The surface covered by this antibody Fv was a patch of helix, strand and loop, where exposed hydrophobic side chains lay among polar and charged ones. It belonged to a secreted protein, or possibly one domain of it. All the structures and binding effects we will look at were model predictions, and experiments might tell a different story.

The target sequence was: MPLHVPPAPAPALRSVLTALSSPTAVREARTPSMLAAQGPATPELPLPVHVLDRISADGTPVTRLAGWRFLIRCGDHAVAAAETMLTPDGWAFSHFFEGPYVASTERALRQAETVPQPFQPRLLSVPGLYMLTLWLHGDCAADAATGHPAATDVLVPLAPAPPGIAAHLPVRVAELLPVLTHRVTPTPLLGSPA

The starting antibody was: VH: EVQLQQSGADLVKPGASVKLSCTASGFPFTHYHVHWVKQRPEQGLEWIGRIDFENGETKYDPKFQGKATITTDTSSNTAYLQLSSLTSEDTAVYYCASPKDFLNEYLDYWGQGTSVTVSS VL: DIQMTQSPASLSASVGETVTITCRASGNVGRAFAWYQQKQGKSPQLLVYSADFLEDGVPSRFSGSGSGTQYSLKINSLQPEDFGSYYCQHVRSDPLTFGGGTKLEIK

Here is the predicted structure of the unmutated complex.
Amino acid sequence: MPLHVPPAPAPALRSVLTALSSPTAVREARTPSMLAAQGPATPELPLPVHVLDRISADGTPVTRLAGWRFLIRCGDHAVAAAETMLTPDGWAFSHFFEGPYVASTERALRQAETVPQPFQPRLLSVPGLYMLTLWLHGDCAADAATGHPAATDVLVPLAPAPPGIAAHLPVRVAELLPVLTHRVTPTPLLGSPA
Amino acid sequence: EVQLQQSGADLVKPGASVKLSCTASGFPFTHYHVHWVKQRPEQGLEWIGRIDFENGETKYDPKFQGKATITTDTSSNTAYLQLSSLTSEDTAVYYCASPKDFLNEYLDYWGQGTSVTVSS
Amino acid sequence: DIQMTQSPASLSASVGETVTITCRASGNVGRAFAWYQQKQGKSPQLLVYSADFLEDGVPSRFSGSGSGTQYSLKINSLQPEDFGSYYCQHVRSDPLTFGGGTKLEIK
């Protein structure tokens, strides 16, 4: 089934297109594969990037939208990605980058689009574990800026993955939650706060 | 290690039924599909159908509708293929197979095959 | 339903040669496509999934390619252990049909 790729905010897409048209921005991005690629570079597959903030006491993962990422395709594969961020003036291009997550994201997306169930693709970042995972949201009509991983949603950890989590092996959110809870939950501290 | 162990060979009469089994070890079927594949002597592979082990939903090639029935027993981690109204066309090796993940239908694991011979 | 036309039906080649096996689907399968190897008397084994990903443990002399309706399996520097039968399969939509197979014989 084709993935139900959510629409990025128009300002985010426009800012990425502007950056791709700037020879200075492309050269200064330090993306050798994008510089060496022949033919036009196009932004594709907008992915909302959510960050896991915490897991509630009842086990619910709590996430927030942190950005929109675009794969930059030259020819038949992605060579780089563009990150955008929310500023006081709206969504804007931040930077281009390369690295193993670009190819890993493309691989995971290509695998996901061959399955019969339709999904809305998102990215979930788990900074405390240095982990990025594809998040296949079962509610394809959901607003991509909102929602938390449902127990029946699917995660596909991207390479490189942390020890004990297999890259490119899909897992339901409910099955990964015990691992995440164990490793993300902070050590309790007495005293609090003020 | 994951292994799919199939039931032993069967010699059956025309018009009878046979029920083949496939038991997984090393992972539970509960999150995966189980597929059945037919191979007649000196012939290619024919996809029969699949079952979602979690919810019991089946899909069949139309050629096998009414011939094949795929079922499961989750407590024993076993899938079954029942073939009815057997004819000489049903003489084949039958494989069970499963993906290594629940999203994809690429058949990573294969059983050893069960030979069914239909003779009068 | 999508039908798979695999060619050639048989192929004879020497060790060290490069061979190519093709499959044509009657409809777009969107790279939902696999190649299997079956040695005589054995169960099939997955070689390639998603059109061009090698299964773990498959030697790099194997490669898959293609999109849409046309797909190929290439074996560079053929080895004696590569003889046997090869099958394509699409997994785009039910029924998940196989190609007719290619018997590869090593001279």

I will mark antibody residues HC or LC, for heavy and light chain, and leave target residues unmarked; numbering is sequential along each chain. At the outset, HC CDR-H3 lay against V115, F119, V154 and the stretch from P170 to R172, while the LC sat by R107, R110, Q111 and T114. Each variant was made from the best design so far, the template, and compared with it.

We began in CDR-H3 with HC Y106D, which was predicted to bind far more weakly. The tyrosine had made a hydrogen bond to T114, and with aspartate the model could not place the antibody reliably. Aspartate can accept hydrogen bonds, but it probably lacked the reach and bulk needed here.

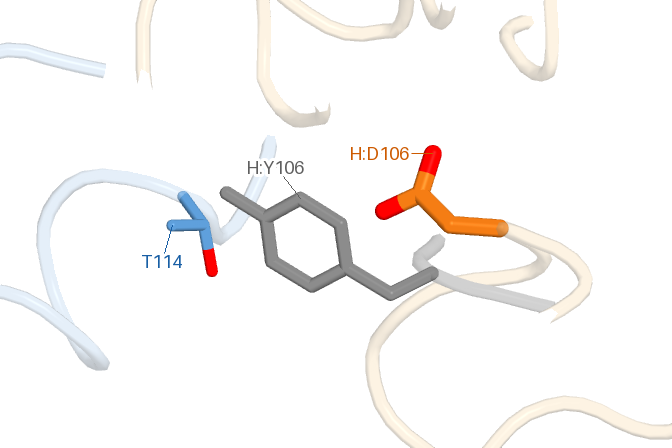
HC Y106D beside T114, with the old side chain in gray, the new one in orange and target residues in blue. Each close-up shows one of several predicted models, with close polar atoms joined by dashes; a bond that most other predictions lack is treated as absent in the text.

LC R31D, in CDR-L1, was strongly disfavored by the calculation. The arginine had sat close to the like charge of R110, so an acid might have seemed a natural partner. Yet no dependable complex emerged, and that simple charge argument did not explain the result.

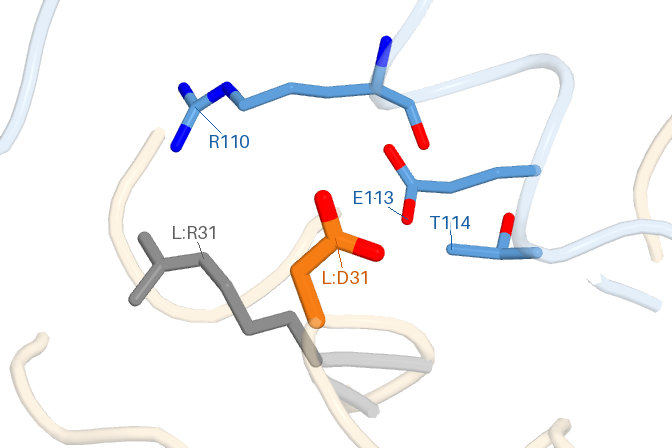
LC R31D laid onto the template's pose, with R110, E113 and T114.

With LC D94W, in CDR-L3, the antibody was predicted to bind more tightly. The aspartate had no consistent partner, whereas tryptophan rested against P116. Aromatic faces pair well with proline rings, which probably outweighed the loss of a hydrogen bond from framework residue LC Y49 to R107. This variant became the template.

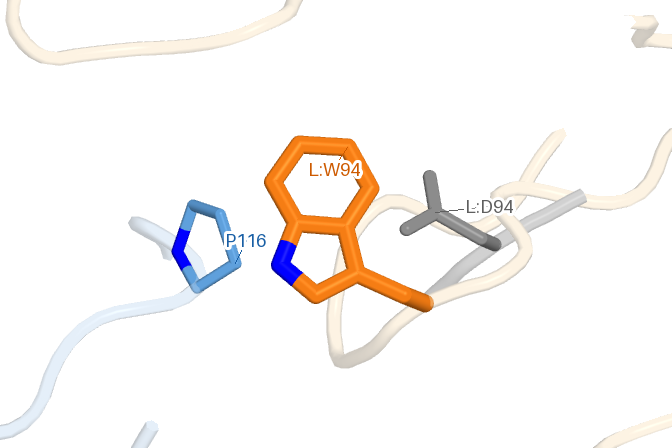
LC D94W next to P116.

The calculation disfavored HC F102P/L103I, a pair of changes in CDR-H3. Proline kept the phenylalanine's contacts with P170, V171 and R172 but no longer reached V154, while isoleucine met the same hydrophobic residues as leucine. HC Y32 also came against R172 and E175. A poorer fit was plausible, though neither change could be blamed individually, and the template stayed as it was.

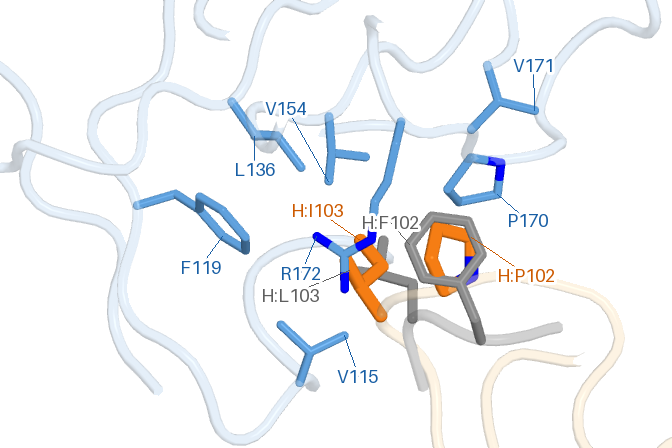
HC F102P/L103I among V115, F119, L136, V154, P170, V171 and R172.

Further along that loop, HC E105V was predicted to bind much more weakly. Glutamate had lain against P116, and valine left the binding mode unresolved. A greasier residue need not suit a proline better: the short, branched valine may have failed to reach it, or disturbed the loop.

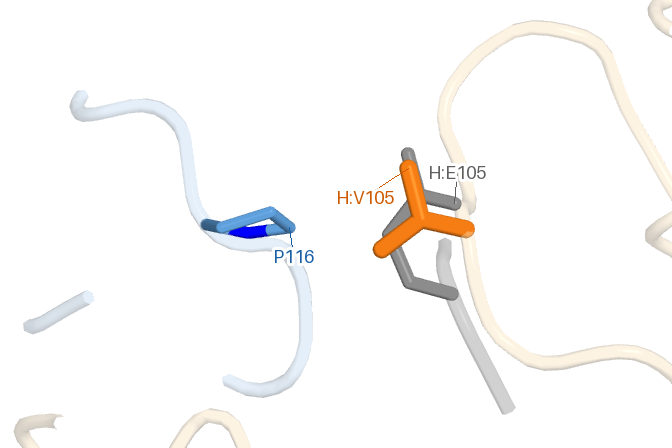
HC E105V next to P116.

LC R92Y, in CDR-L3, was disfavored by the calculation. Both arginine and tyrosine leaned on M1, at the target's amino terminus, so the contacts alone did not account for the difference.

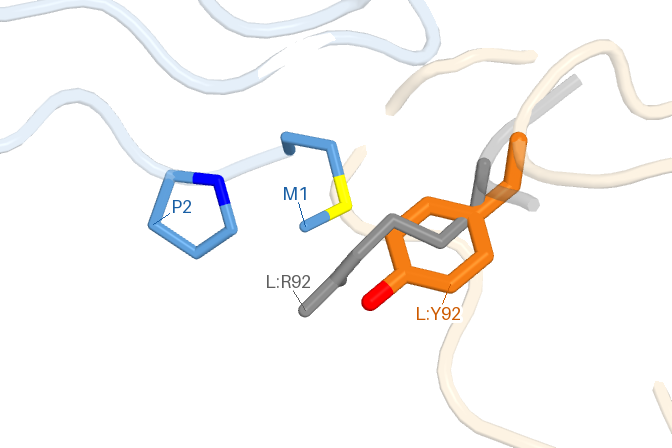
LC R92Y with M1 and P2.

For HC D101T/Y106I, both in CDR-H3, the prediction was much weaker binding. The aspartate had touched P170 and the tyrosine had hydrogen-bonded to T114; with both replaced, the model found no convincing arrangement. Isoleucine has no hydroxyl to offer, but this variant could not separate that loss from the effect of removing the acid.

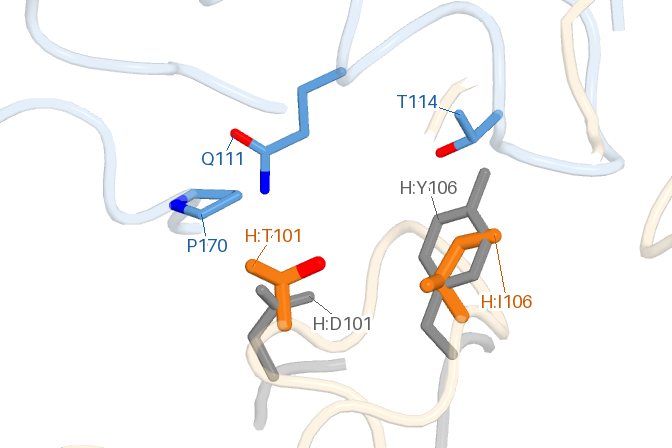
HC D101T/Y106I with Q111, T114 and P170.

HC F102P/LC R31K was favored by the calculation. Proline again gave up V154 and kept P170 through R172, while lysine only grazed T114 and no longer showed the close approach to R110. Around R172, HC H33 gained a hydrogen bond and HC D52 formed a salt bridge in place of HC E54, which now lay against T152. HC Y106 lost its original hydrogen bond to T114, though it was subsequently seen bonding to that residue's backbone.

Proline may have stiffened the loop usefully, and lysine may have eased repulsion while staying positive, but neither was tested alone. Both were carried into the new template.

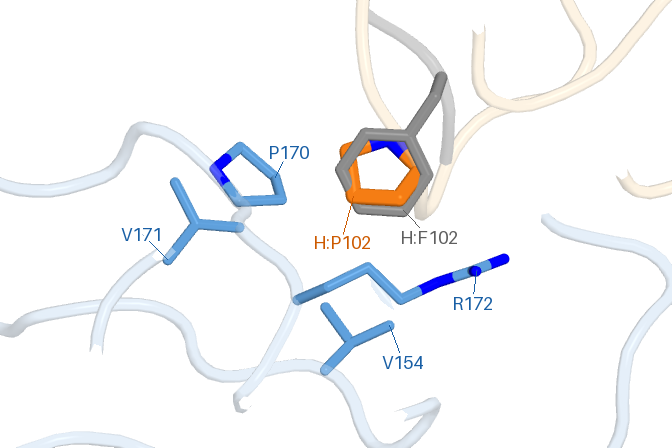
The HC F102P change with V154, P170, V171 and R172.

LC R92K was predicted to bind far more weakly. In this template the arginine lay along M1 and P2, and its backbone hydrogen-bonded to that of M1. Lysine merely brushed those residues, V115 and P116, and the bond from HC Y106 to the T114 backbone also disappeared. Positive charge alone was apparently insufficient; arginine's length and flat end may have helped seat the terminus.

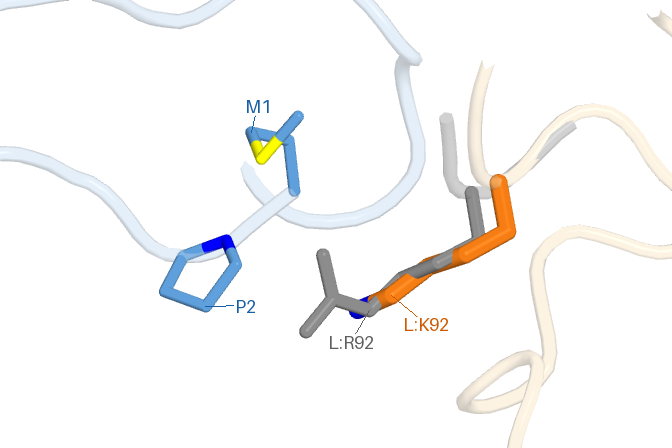
LC R92K with M1 and P2.

In CDR-H1, the calculation heavily disfavored HC H33G. Histidine had hydrogen-bonded to R172, and glycine made no lasting contact. R172 now lay near the like charge of HC R50, and HC Y106 lost its bond to the T114 backbone. The histidine probably helped hold R172 in a comfortable position.

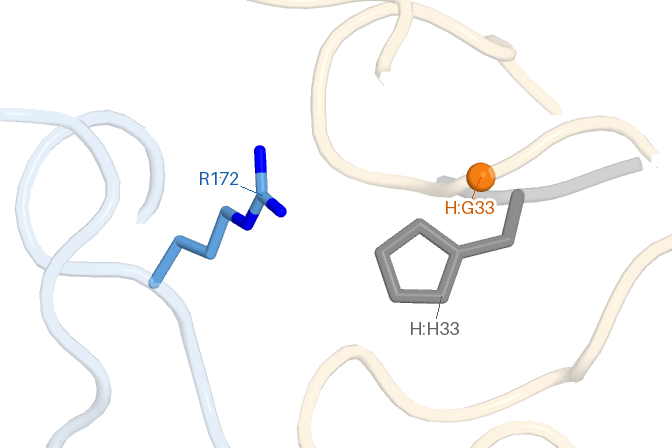
HC H33G beside R172.

Much weaker binding was predicted for LC R92W. Where arginine had contacted M1 and P2, tryptophan yielded no trustworthy complex. Taken with tyrosine and lysine, this suggested a site suited to arginine's particular shape and chemistry, which neither a ring nor another cation reproduced.

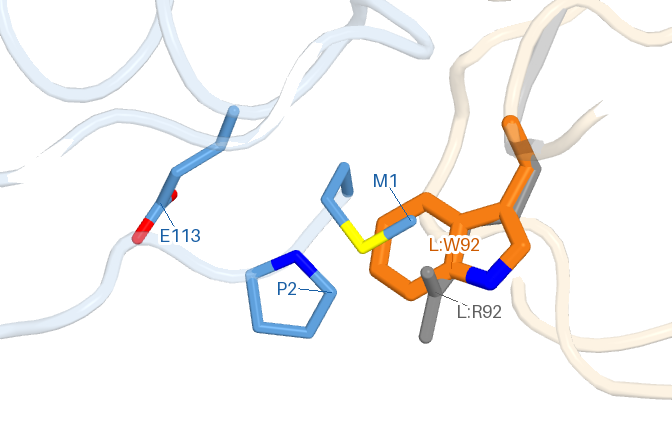
LC R92W laid onto the template's pose, with M1, P2 and E113.

HC Y106L was strongly disfavored as well. Leucine could not supply the tyrosine's hydrogen bond to the T114 backbone, and the antibody's placement became uncertain. As with aspartate and isoleucine, the likely deficit was a hydroxyl held out on a long, rigid ring.

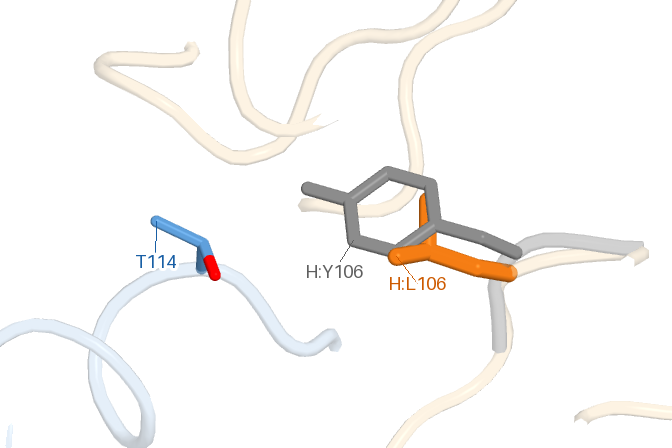
HC Y106L laid onto the template's pose, with T114.

In CDR-H2, HC D52Y was predicted to bind much more weakly. Aspartate had formed the salt bridge to R172, and with tyrosine no binding mode was well supported. Tyrosine can stack on arginine, but here it removed the countercharge and may have crowded the site.

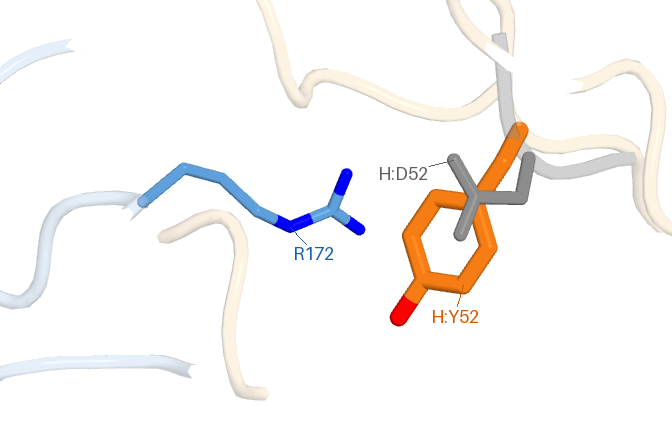
HC D52Y laid onto the template's pose, with R172.

HC D101T, now on its own, was heavily disfavored by the calculation. The aspartate had touched P170, and threonine again came without a reliable complex, so this change could do the damage with HC Y106 intact. That modest contact hardly explained so large an effect; the acid may have supported the shape of CDR-H3.

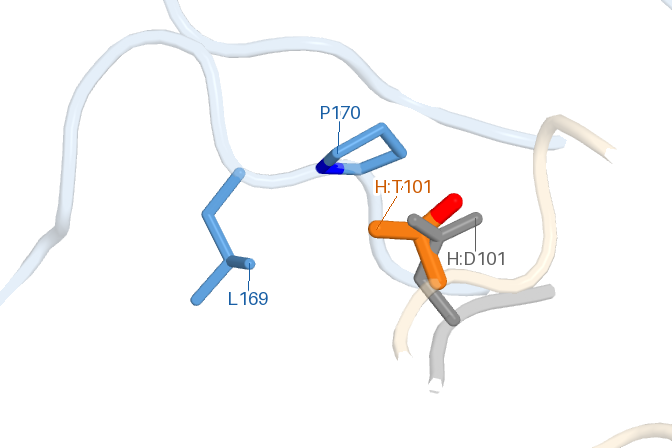
HC D101T with L169 and P170.

For HC H33E, the calculation predicted far weaker binding. Histidine's hydrogen bond to R172 might have given way to a salt bridge, but the model settled on no credible complex. With HC D52 already serving R172, another acid may have been unwelcome, and like glycine it lacked the histidine ring.

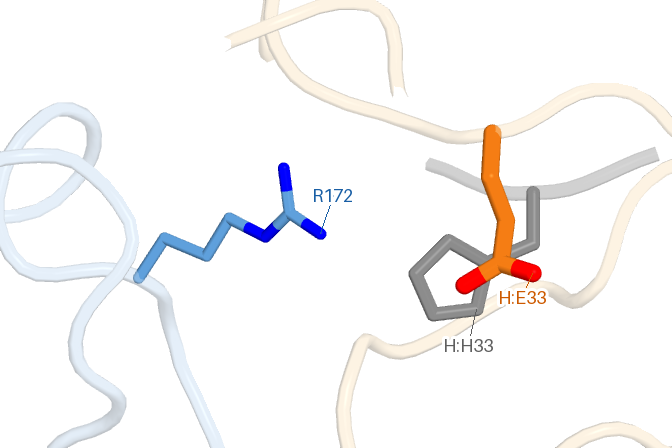
HC H33E beside R172.

LC V91T, in CDR-L3, was predicted to bind more tightly. Valine had only skimmed T114, V115 and P116, whereas threonine hydrogen-bonded to the T114 backbone. HC Y106 gave up its own backbone bond and regained its other hydrogen bond to T114. Threonine is nearly the same shape as valine, so it probably added a polar partner without needing more room. This change was kept.

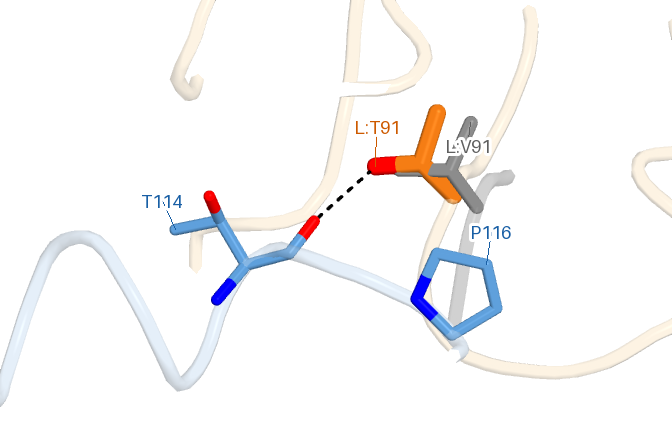
LC V91T with T114 and P116.

That variant was the best design overall, carrying HC F102P and LC R31K/V91T/D94W. It was predicted to bind far more tightly than the starting antibody, with a confidently modelled interface.

Its sequence was: VH: EVQLQQSGADLVKPGASVKLSCTASGFPFTHYHVHWVKQRPEQGLEWIGRIDFENGETKYDPKFQGKATITTDTSSNTAYLQLSSLTSEDTAVYYCASPKDPLNEYLDYWGQGTSVTVSS VL: DIQMTQSPASLSASVGETVTITCRASGNVGKAFAWYQQKQGKSPQLLVYSADFLEDGVPSRFSGSGSGTQYSLKINSLQPEDFGSYYCQHTRSWPLTFGGGTKLEIK

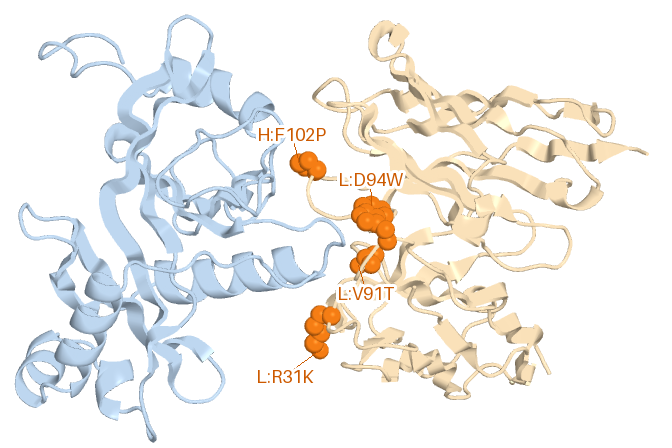
The final complex, with the target in pale blue, the antibody in pale orange and the side chains that differ from the start as orange spheres.

So what did this target want? The predictions favored hydrogen-bond partners for T114, from tyrosine at HC 106 and threonine at LC 91. At P116 they favored an aromatic face from LC W94, alongside the long side chain of HC E105. R172 was best served by histidine at HC 33 and aspartate at HC 52, and the amino terminus by arginine at LC 92. Between these sites, HC L103 covered the hydrophobic patch of V115, F119, L136, V154 and P170, with HC D101 and HC P102 against P170. Proline at HC 102 and lysine at LC 31 were favored only as a pair, with neither tried alone.

The predictions argued against shortening HC Y106 or HC E105, replacing the acids at HC 52 and HC 101, or exchanging HC H33 or LC R92. They also argued against adding an acid simply because a target arginine was near. The single changes they favored gave a side chain with little or no contact a well-matched partner, and left the established anchors in place.